# Designing a nanobody against a RelE/StbE family toxin

A phenylalanine lies on one strand of this target, in a site otherwise rich in charged side chains and leucines. The protein is an addiction module toxin of the RelE/StbE family from Methylococcaceae, possibly just one domain of it, and the binder is a nanobody. Every structure and verdict here is a computer prediction, with no lab measurement behind it.

Target: MTYRLKFLPSAKKEREKLDNSVKAQFKTKLEKCLENPHSPANKLRDFDSAYKIKLRLSGYRLVYEVDDQDIIVFVIAVGKRENNVV

Starting nanobody: QVQLQESGGGLVQAGGSLRLSCAVSGSISNISSMDWYRQAPGKQRELVASLLSPRRTEYADSVKGRFTITRDNAKNTVYLQMNSLKPEDTAVYYCHADLDLSALLGNYEEYWGQGTQVTVSS

Modelled complex:
């Protein structure tokens, strides 16, 4: 079962600021995520159904929430982690 | 093709209420979100409310708790209930639809209504 993907308006704006290489990396990870969005290893601790996707080398991350009733993954934030230690 | 027609605007006193309507017609099966934007004179257009699914709505901080977006699927109509109106809510309000061609690629098709004026007097 494949979930539908939607971006919150603010996340859509954040995505538009990314260069194409970063967008392509998120696209690949989101395609896999939409087939099985519940990933315990990536679950955000204080949230019921929120998860993260990280791009290791660039330091970007994406946060999404899962709606199992409507079968939708909502991207709620996209951005670069600050203060990364390389 | 999607057509959007707003109605319900007008002049209202501060503290009052209005309900805006947006009639939706055409090829509506692919609509991914229905939204209300507003633009005050000399300001940039801003998102007011977004209906992303039957269970998910988002609001601008300036209207949270006062405005409610809803949809009547039988009438193909989206509403914006505006309560506790303030003079700073004065703007042209626009109905907006996103059709999701490919969210993975950021490929959307957008449709806009012509706008309805809301004027809140002090």
């Amino acid at each position: 079962m494949t979930y539908r993907l939607k971006f919150l308006p603010s996340a859509k704006k954040e995505r538009e600021k990314l260069d194409n290489s970063v967008k392509a990396q998120f696209k690949t990870k989101l395609e896999k995520c939409l087939e099985n969005p519940h990933s315990p290893a990536n679950k955000l601790r204080d949230f019921d159904s929120a998860y993260k996707i990280k791009l290791r080398l660039s330091g970007y991350r994406l946060v999404y929430e899962v709606d199992d009733q409507d079968i939708i993954v909502f991207v709620i934030a996209v951005g670069k982690r600050e203060n990364n230690v390389v | 093709q999607v057509q959007l027609q707003e109605s319900g605007g007008g002049l209202v006193q501060a503290g009052g209420s209005l309900r805006l309507s947006c009639a939706v017609s055409g090829s509506i099966s692919n609509i991914s979100s229905m939204d209300w934007y507003r633009q005050a004179p000399g300001k940039q257009r801003e998102l007011v409310a977004s209906l992303l699914s039957p269970r998910r709505t988002e609001y601008a901080d300036s209207v949270k708790g006062r405005f409610t977006i809803t949809r009547d699927n039988a009438k193909n109509t989206v509403y914006l209930q505006m309560n506790s109106l303030k003079p700073e809510d004065t703007a042209v309000y626009y109905c907006h639809a996103d059709l999701d061609l490919s969210a993975l690629l950021g490929n959307y098709e957008e449709y806009w209504g012509q706008g309805t004026q809301v004027t809140v007097s002090s």

Numbering runs sequentially along each chain, without an antibody scheme. Substitutions are always in the nanobody, and the toxin's residues are marked "target".

## Round 1: aspartate 100 to glutamate, serine 102 to asparagine

Do these CDR3 substitutions help or hinder binding?

Prediction: they help, and become the running best.

Asp100 only grazes target Leu5, whereas Glu100 forms a salt bridge with target Arg4, plausibly thanks to its extra reach. The nanobody's Ile31 also gains a backbone hydrogen bond to that arginine. Position 102 has no stable contact either way.

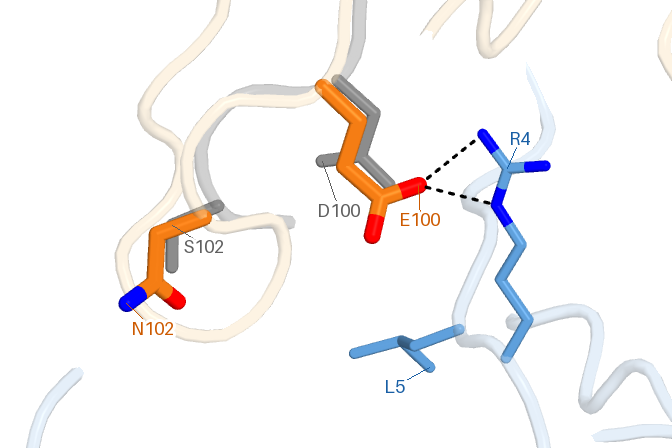
Aspartate 100 to glutamate and serine 102 to asparagine near target Arg4 and Leu5, with old side chains gray, new ones orange and target residues blue. Each close-up shows one of several predicted models, with close polar atoms joined by dashes; the text follows the consensus of the predictions, so the two can differ.

## Round 2: leucine 105 to aspartate, asparagine 107 to leucine

Would this variant beat the running best?

Prediction: most likely, yes. Both substitutions carry forward.

Like the leucine, Asp105 lies against target Lys27 and makes a backbone hydrogen bond to target Arg15. It adds a salt bridge to the lysine, the likeliest source of the gain, since position 107 stays uninvolved.

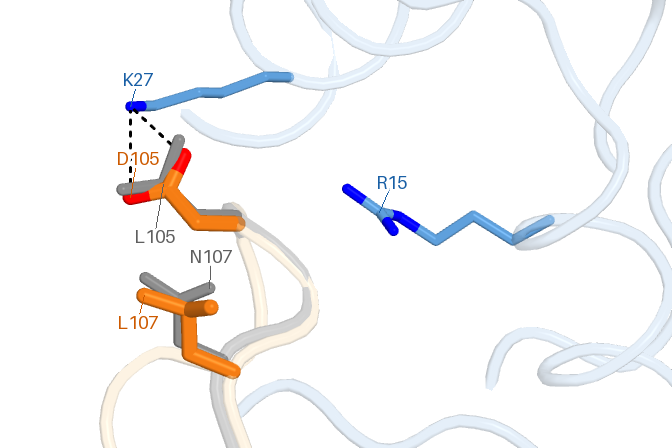
Leucine 105 to aspartate and asparagine 107 to leucine, with target Arg15 and Lys27.

## Round 3: methionine 34 to leucine, glutamate 110 to aspartate

This pair would impair recognition. True?

Prediction: not true; recognition holds steady, and the running best stays.

Both substitutions are conservative, and neither position keeps hold of the target before or after.

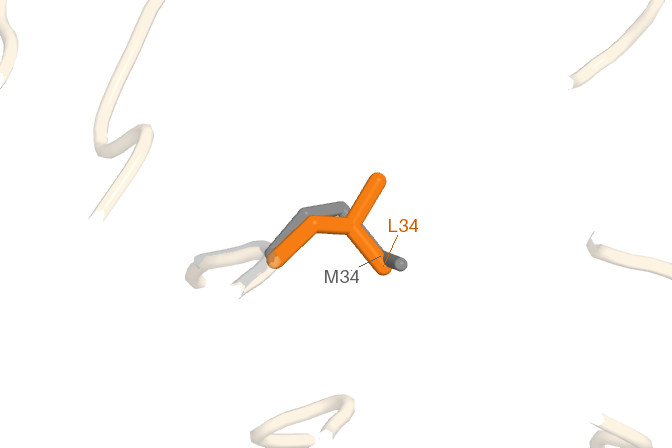
Methionine 34 to leucine, with no target residue close enough to draw.

## Round 4: glutamate 100 to aspartate, leucine 101 to aspartate

What is the verdict on these neighboring aspartates?

Prediction: a major hindrance.

Shortening residue 100 loses the bridge to target Arg4, and Ile31's bond there goes too. The nanobody's Arg56 and Glu58 also leave target Leu8. Position 101 has no lasting contact, though a new charge could unsettle the loop.

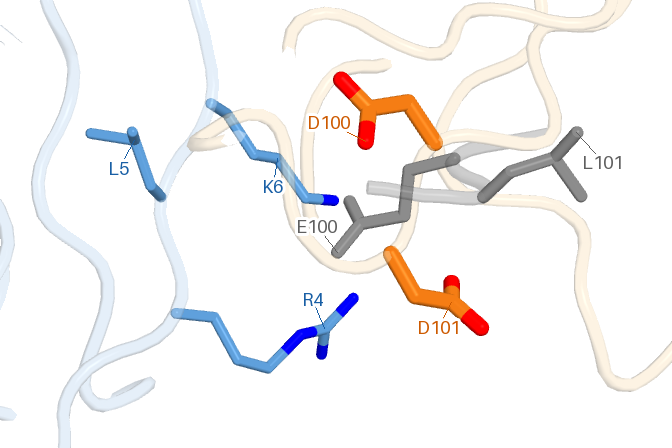
Glutamate 100 and leucine 101 to aspartate, with target Arg4, Leu5 and Lys6.

## Round 5: aspartate 98 to alanine, leucine 104 to isoleucine

If built, would this design outperform the running best?

Prediction: probably not; they would be even, so nothing carries forward.

Ala98 gives up a salt bridge to target Lys12. Ile104 loses target Leu30 but still nestles among target Leu5, Lys27, Glu31 and Leu34. A new bridge from the nanobody's Arg55 to target Asp67 may compensate.

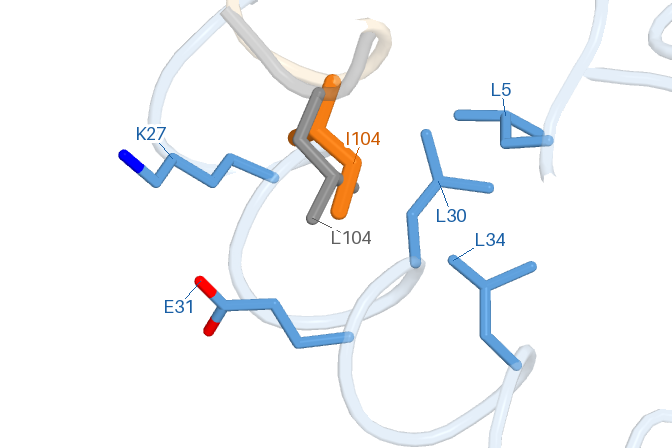
Leucine 104 to isoleucine among target Leu5, Lys27, Leu30, Glu31 and Leu34.

## Round 6: serine 29 to aspartate, arginine 56 to proline

Is it true that these substitutions would weaken recognition?

Prediction: true, and severely.

Arg56, in CDR2, rests on target Leu8 and Phe74 and pairs with target Glu65. Proline does none of this and constrains the backbone, which may explain why the nanobody's Leu52 loses its bond to target Lys6. Asp29 loses serine's faint touch on target Arg4.

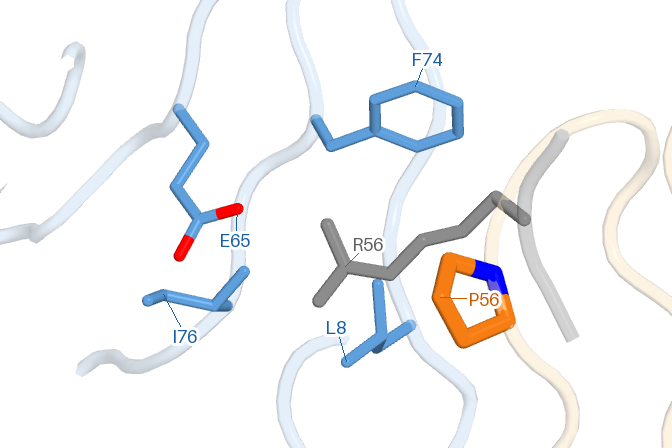
Arginine 56 to proline, with target Leu8, Glu65 and Phe74.

## Round 7: serine 32 to leucine, leucine 104 to isoleucine

Are these a help, a hindrance or neither?

Prediction: a large hindrance.

Leu32, in CDR1, keeps the backbone bond to target Lys6 and adds packing, but Ile31 releases target Arg4. Ile104 loses target Leu34. Because round 5 tolerated Ile104, suspicion falls on the bulkier residue 32.

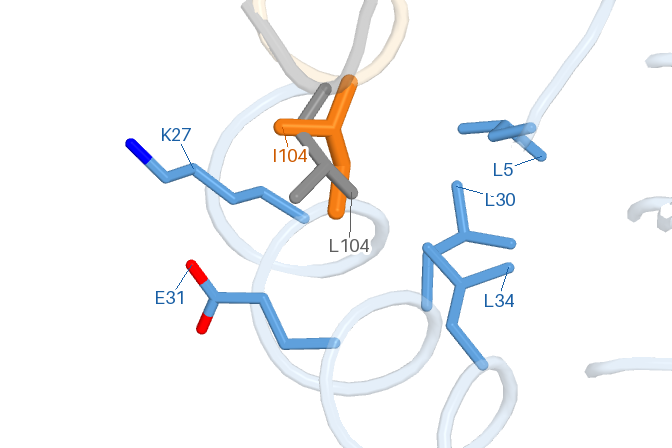
Leucine 104 to isoleucine, with target Leu5, Leu30 and Leu34.

## Round 8: alanine 103 to isoleucine, leucine 104 to histidine

Would this pair overtake the running best?

Prediction: probably not; it would fall far short.

Ile103 adds target Phe7 to alanine's contact with target Leu5. His104, however, abandons target Leu5, Leu30 and Leu34, and neighboring Asp105 loses its bond to target Arg15. A polar ring seems ill suited to this leucine patch, though crowding at 103 may contribute.

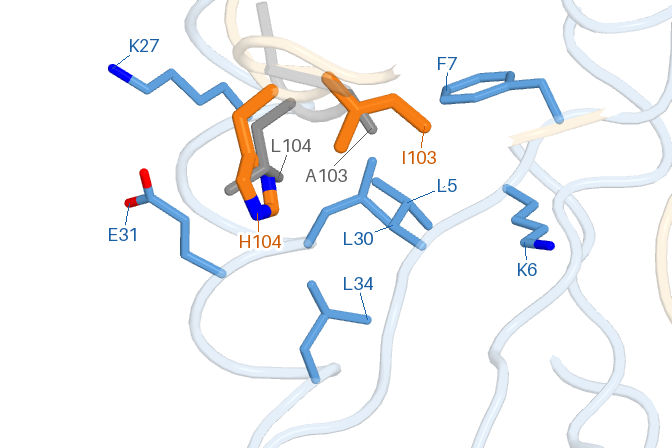
Alanine 103 to isoleucine and leucine 104 to histidine, with target Leu5, Phe7, Leu30 and Leu34.

## Round 9: serine 32 to valine, serine 53 to glycine

Recognition would suffer with these substitutions. True?

Prediction: true, it suffers badly.

Ser32 makes a backbone bond to target Lys6, and Ser53 brushes target Asp67, Asp70, Ile72 and Phe74. The variant cannot be placed reliably on the target, so there are no new contacts to explain the drop.

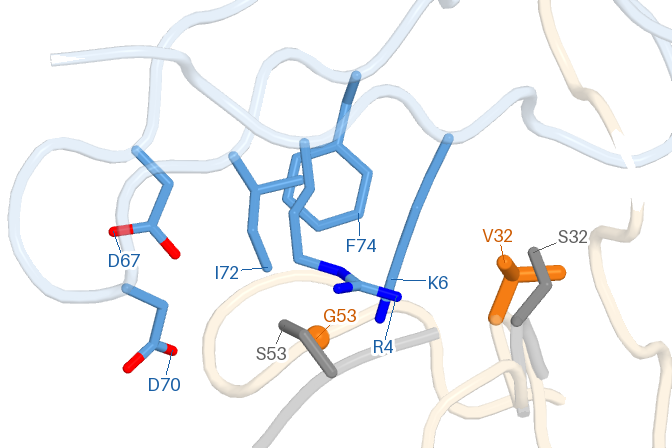
Serine 32 to valine and serine 53 to glycine, with target Lys6, Asp70 and Phe74.

## Round 10: serine 32 to aspartate, glutamate 100 to tyrosine

How should we judge this pair's effect on binding?

Prediction: a hindrance.

Tyr100 leans on target Lys6 but has no charge to offer target Arg4. Asp32 takes over that bridge while retaining its backbone bond. The exchange apparently falls short, as Ile31 loses target Arg4 and Arg56 loses target Leu8.

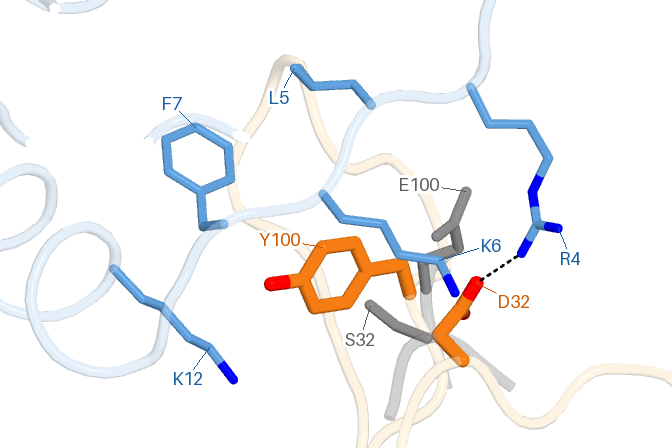
Serine 32 to aspartate and glutamate 100 to tyrosine, with target Arg4, Lys6 and Lys12.

## Round 11: arginine 56 to tyrosine, aspartate 105 to phenylalanine

Would the aromatic variant bind better than the running best?

Prediction: probably not; it would trail far behind.

Tyr56 preserves the packing on target Leu8 and Phe74 and hydrogen-bonds to target Glu65 in place of the salt bridge. Phe105 still touches target Lys27 but cannot pair with its charge, arguably the greater loss.

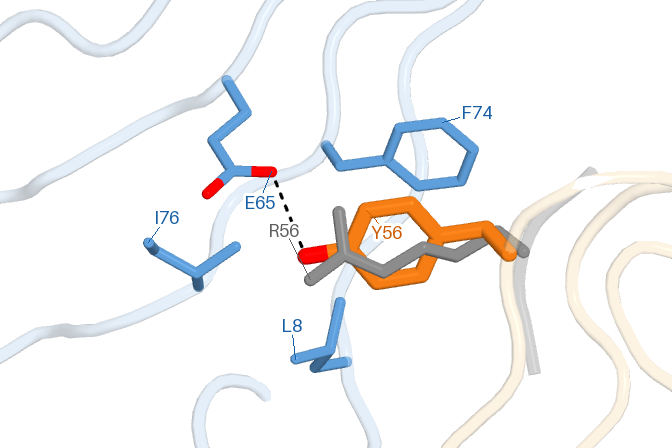
Arginine 56 to tyrosine, with target Leu8, Glu65 and Phe74.

## Round 12: alanine 103 to lysine, aspartate 105 to tryptophan

True or false: this combination would impair recognition?

Prediction: true, by a wide margin.

Trp105 spreads across target Phe7, Arg15, Lys23, Phe26, Lys27 and Leu30, but forfeits aspartate's salt bridge and backbone bond. Lys103 and its neighbor Leu104 both leave target Leu5, and Leu104 loses its bond to target Arg15. The added bulk appears to displace the loop.

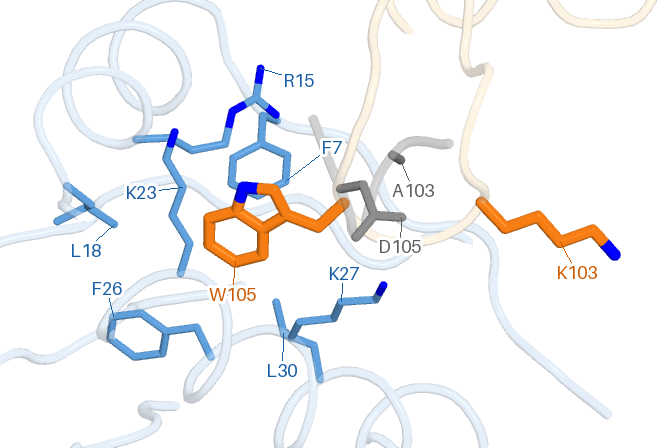
Alanine 103 to lysine and aspartate 105 to tryptophan, with target Phe7, Arg15, Phe26 and Lys27.

## Round 13: serine 32 to aspartate, methionine 34 to leucine

Do these CDR1 substitutions help, hinder or do neither?

Prediction: they help, giving a new running best.

Asp32 keeps the backbone bond to target Lys6 and adds a bridge to target Lys12. Elsewhere, Leu52 gains target Phe74 while Leu104 loses target Leu34. The nanobody's own Leu34 makes no stable contact, so aspartate is the likelier contributor. Unlike in round 10, Glu100 remains to engage target Arg4.

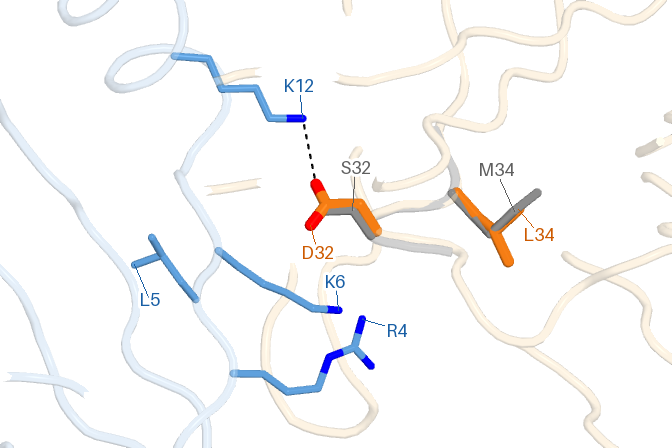
Serine 32 to aspartate and methionine 34 to leucine, with target Arg4, Lys6 and Lys12.

## Round 14: isoleucine 31 to leucine, arginine 55 to glycine

Could this design surpass the running best?

Prediction: probably not; they would tie, and the running best stands.

Gly55 surrenders arginine's hydrogen bond to target Gln69 and bridge to target Asp70. Ile31 by now only skims the target, whereas Leu31 and neighboring Asn30 make backbone bonds to target Arg4, perhaps balancing the loss.

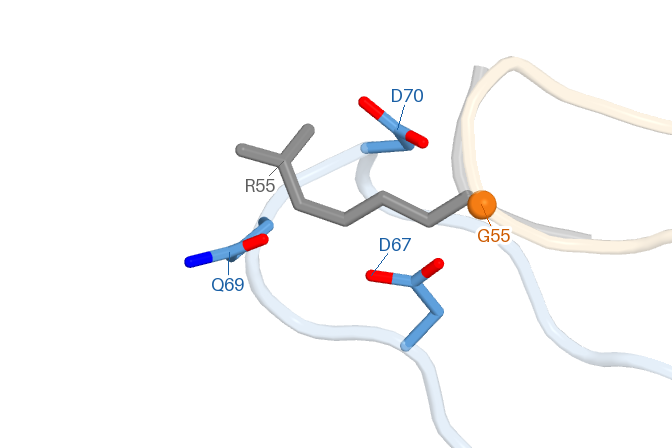
Arginine 55 to glycine, with target Asp67, Gln69 and Asp70.

## Round 15: arginine 56 to tyrosine, glutamate 58 to valine

These CDR2 substitutions would harm recognition. True?

Prediction: not true; recognition is about the same, and neither is kept.

Tyr56 again covers target Leu8 and Phe74 and hydrogen-bonds to target Glu65. Val58 touches target Leu8 as glutamate does, and Arg55 gains a bridge to target Asp67. This tolerance points toward Phe105 as round 11's problem.

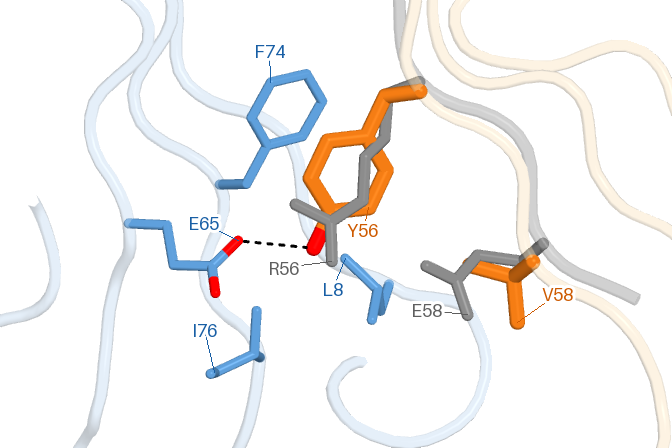
Arginine 56 to tyrosine and glutamate 58 to valine, with target Leu8, Glu65 and Phe74.

## Round 16: isoleucine 31 to glutamine, proline 54 to isoleucine

What is the call on this pair?

Prediction: a hindrance.

Gln31 settles against target Arg4 and makes a backbone bond to target Lys6. Asp32 switches to target Arg4, losing its links to target Lys6 and Lys12, a rearrangement that may be the cost. Ile54, like proline, scarcely reaches target Asp70.

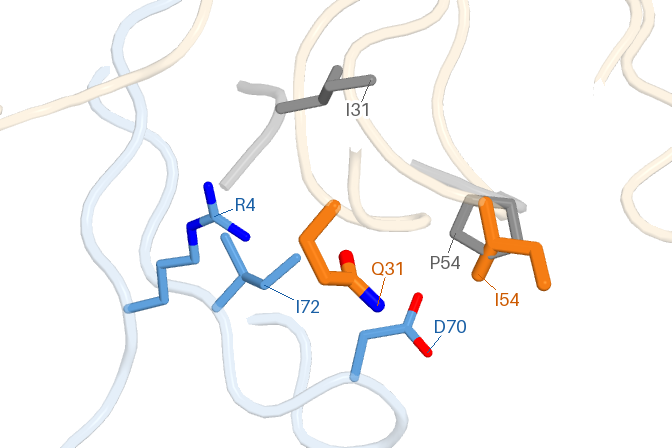
Isoleucine 31 to glutamine and proline 54 to isoleucine near target Arg4 and Asp70, with the old binder laid onto the new pose.

## Round 17: serine 53 to tyrosine, arginine 56 to glutamate

Would this variant come out ahead of the running best?

Prediction: probably not; it would be much weaker.

Tyr53 loses serine's hydrogen bond to target Asp70. Glu56 retains target Phe74 but loses target Leu8 and Glu65, whose like charge probably repels it. Leu52's backbone bond to target Lys6 also disappears.

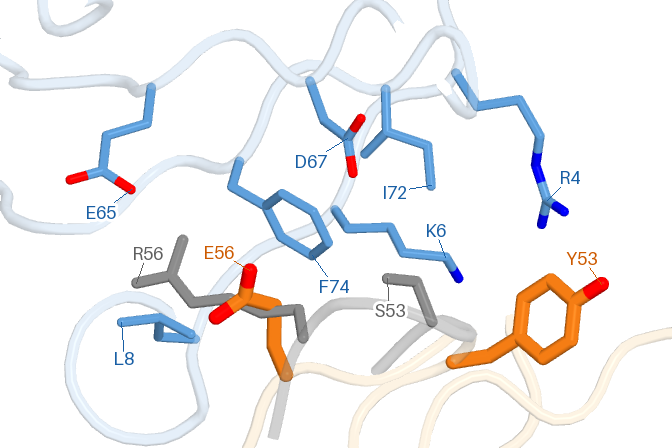
Serine 53 to tyrosine and arginine 56 to glutamate, with target Leu8, Glu65 and Phe74.

## Round 18: proline 54 to threonine, alanine 103 to glutamine

Would it be true to say these impair recognition?

Prediction: true, and sharply.

Gln103 keeps alanine's contact with target Leu5 and adds a hydrogen bond to its backbone, but Glu100's bridge to target Arg4 breaks. Thr54 stays marginal beside target Asp70. Crowding in CDR3 or losing proline's rigidity could be responsible.

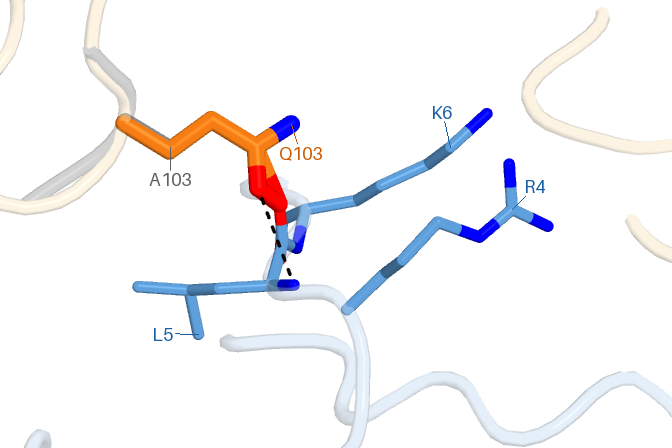
Alanine 103 to glutamine, with target Arg4, Leu5 and Lys6.

## The overall best design

The round 13 design finishes on top, predicted to bind far better than the start and with a confidently modelled interface. It carries Asp32, Leu34, Glu100, Asn102, Asp105 and Leu107.

Final nanobody: QVQLQESGGGLVQAGGSLRLSCAVSGSISNIDSLDWYRQAPGKQRELVASLLSPRRTEYADSVKGRFTITRDNAKNTVYLQMNSLKPEDTAVYYCHADLELNALDGLYEEYWGQGTQVTVSS

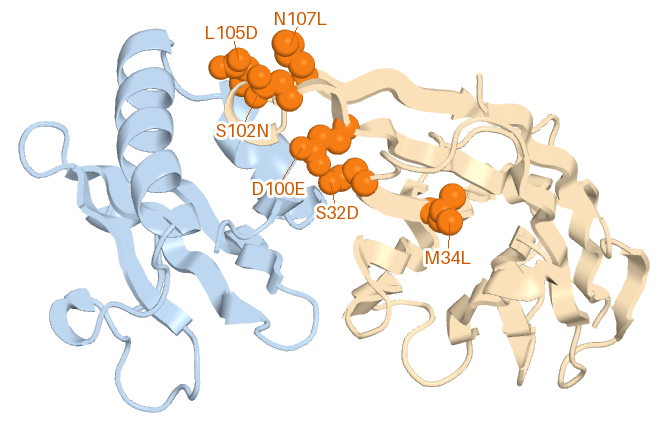
The final complex, with the target pale blue, the nanobody pale orange and side chains that differ from the start as orange spheres.

## What this target wants

The predictions favor acidic side chains facing the target's basic ones: Glu100 for target Arg4, Asp105 for target Lys27 and Asp32 for target Lys12. Backbone bonds from nanobody positions 32 and 52 to target Lys6, and from 104 and 105 to target Arg15, accompany them.

They also favor leucine, or possibly isoleucine, at 104 for the patch around target Leu5 and Leu30, with a small alanine at 103. Position 56 suits arginine, or possibly tyrosine, which can both cover target Leu8 and Phe74 and bond to target Glu65.

Designs fare worse with aromatics at 105, larger residues at 103, histidine at 104, aspartate or tyrosine at 100, leucine or valine at 32, proline or glutamate at 56, or replacements for Ser53 or Pro54. Substitutions come in pairs throughout, so each individual preference remains an inference.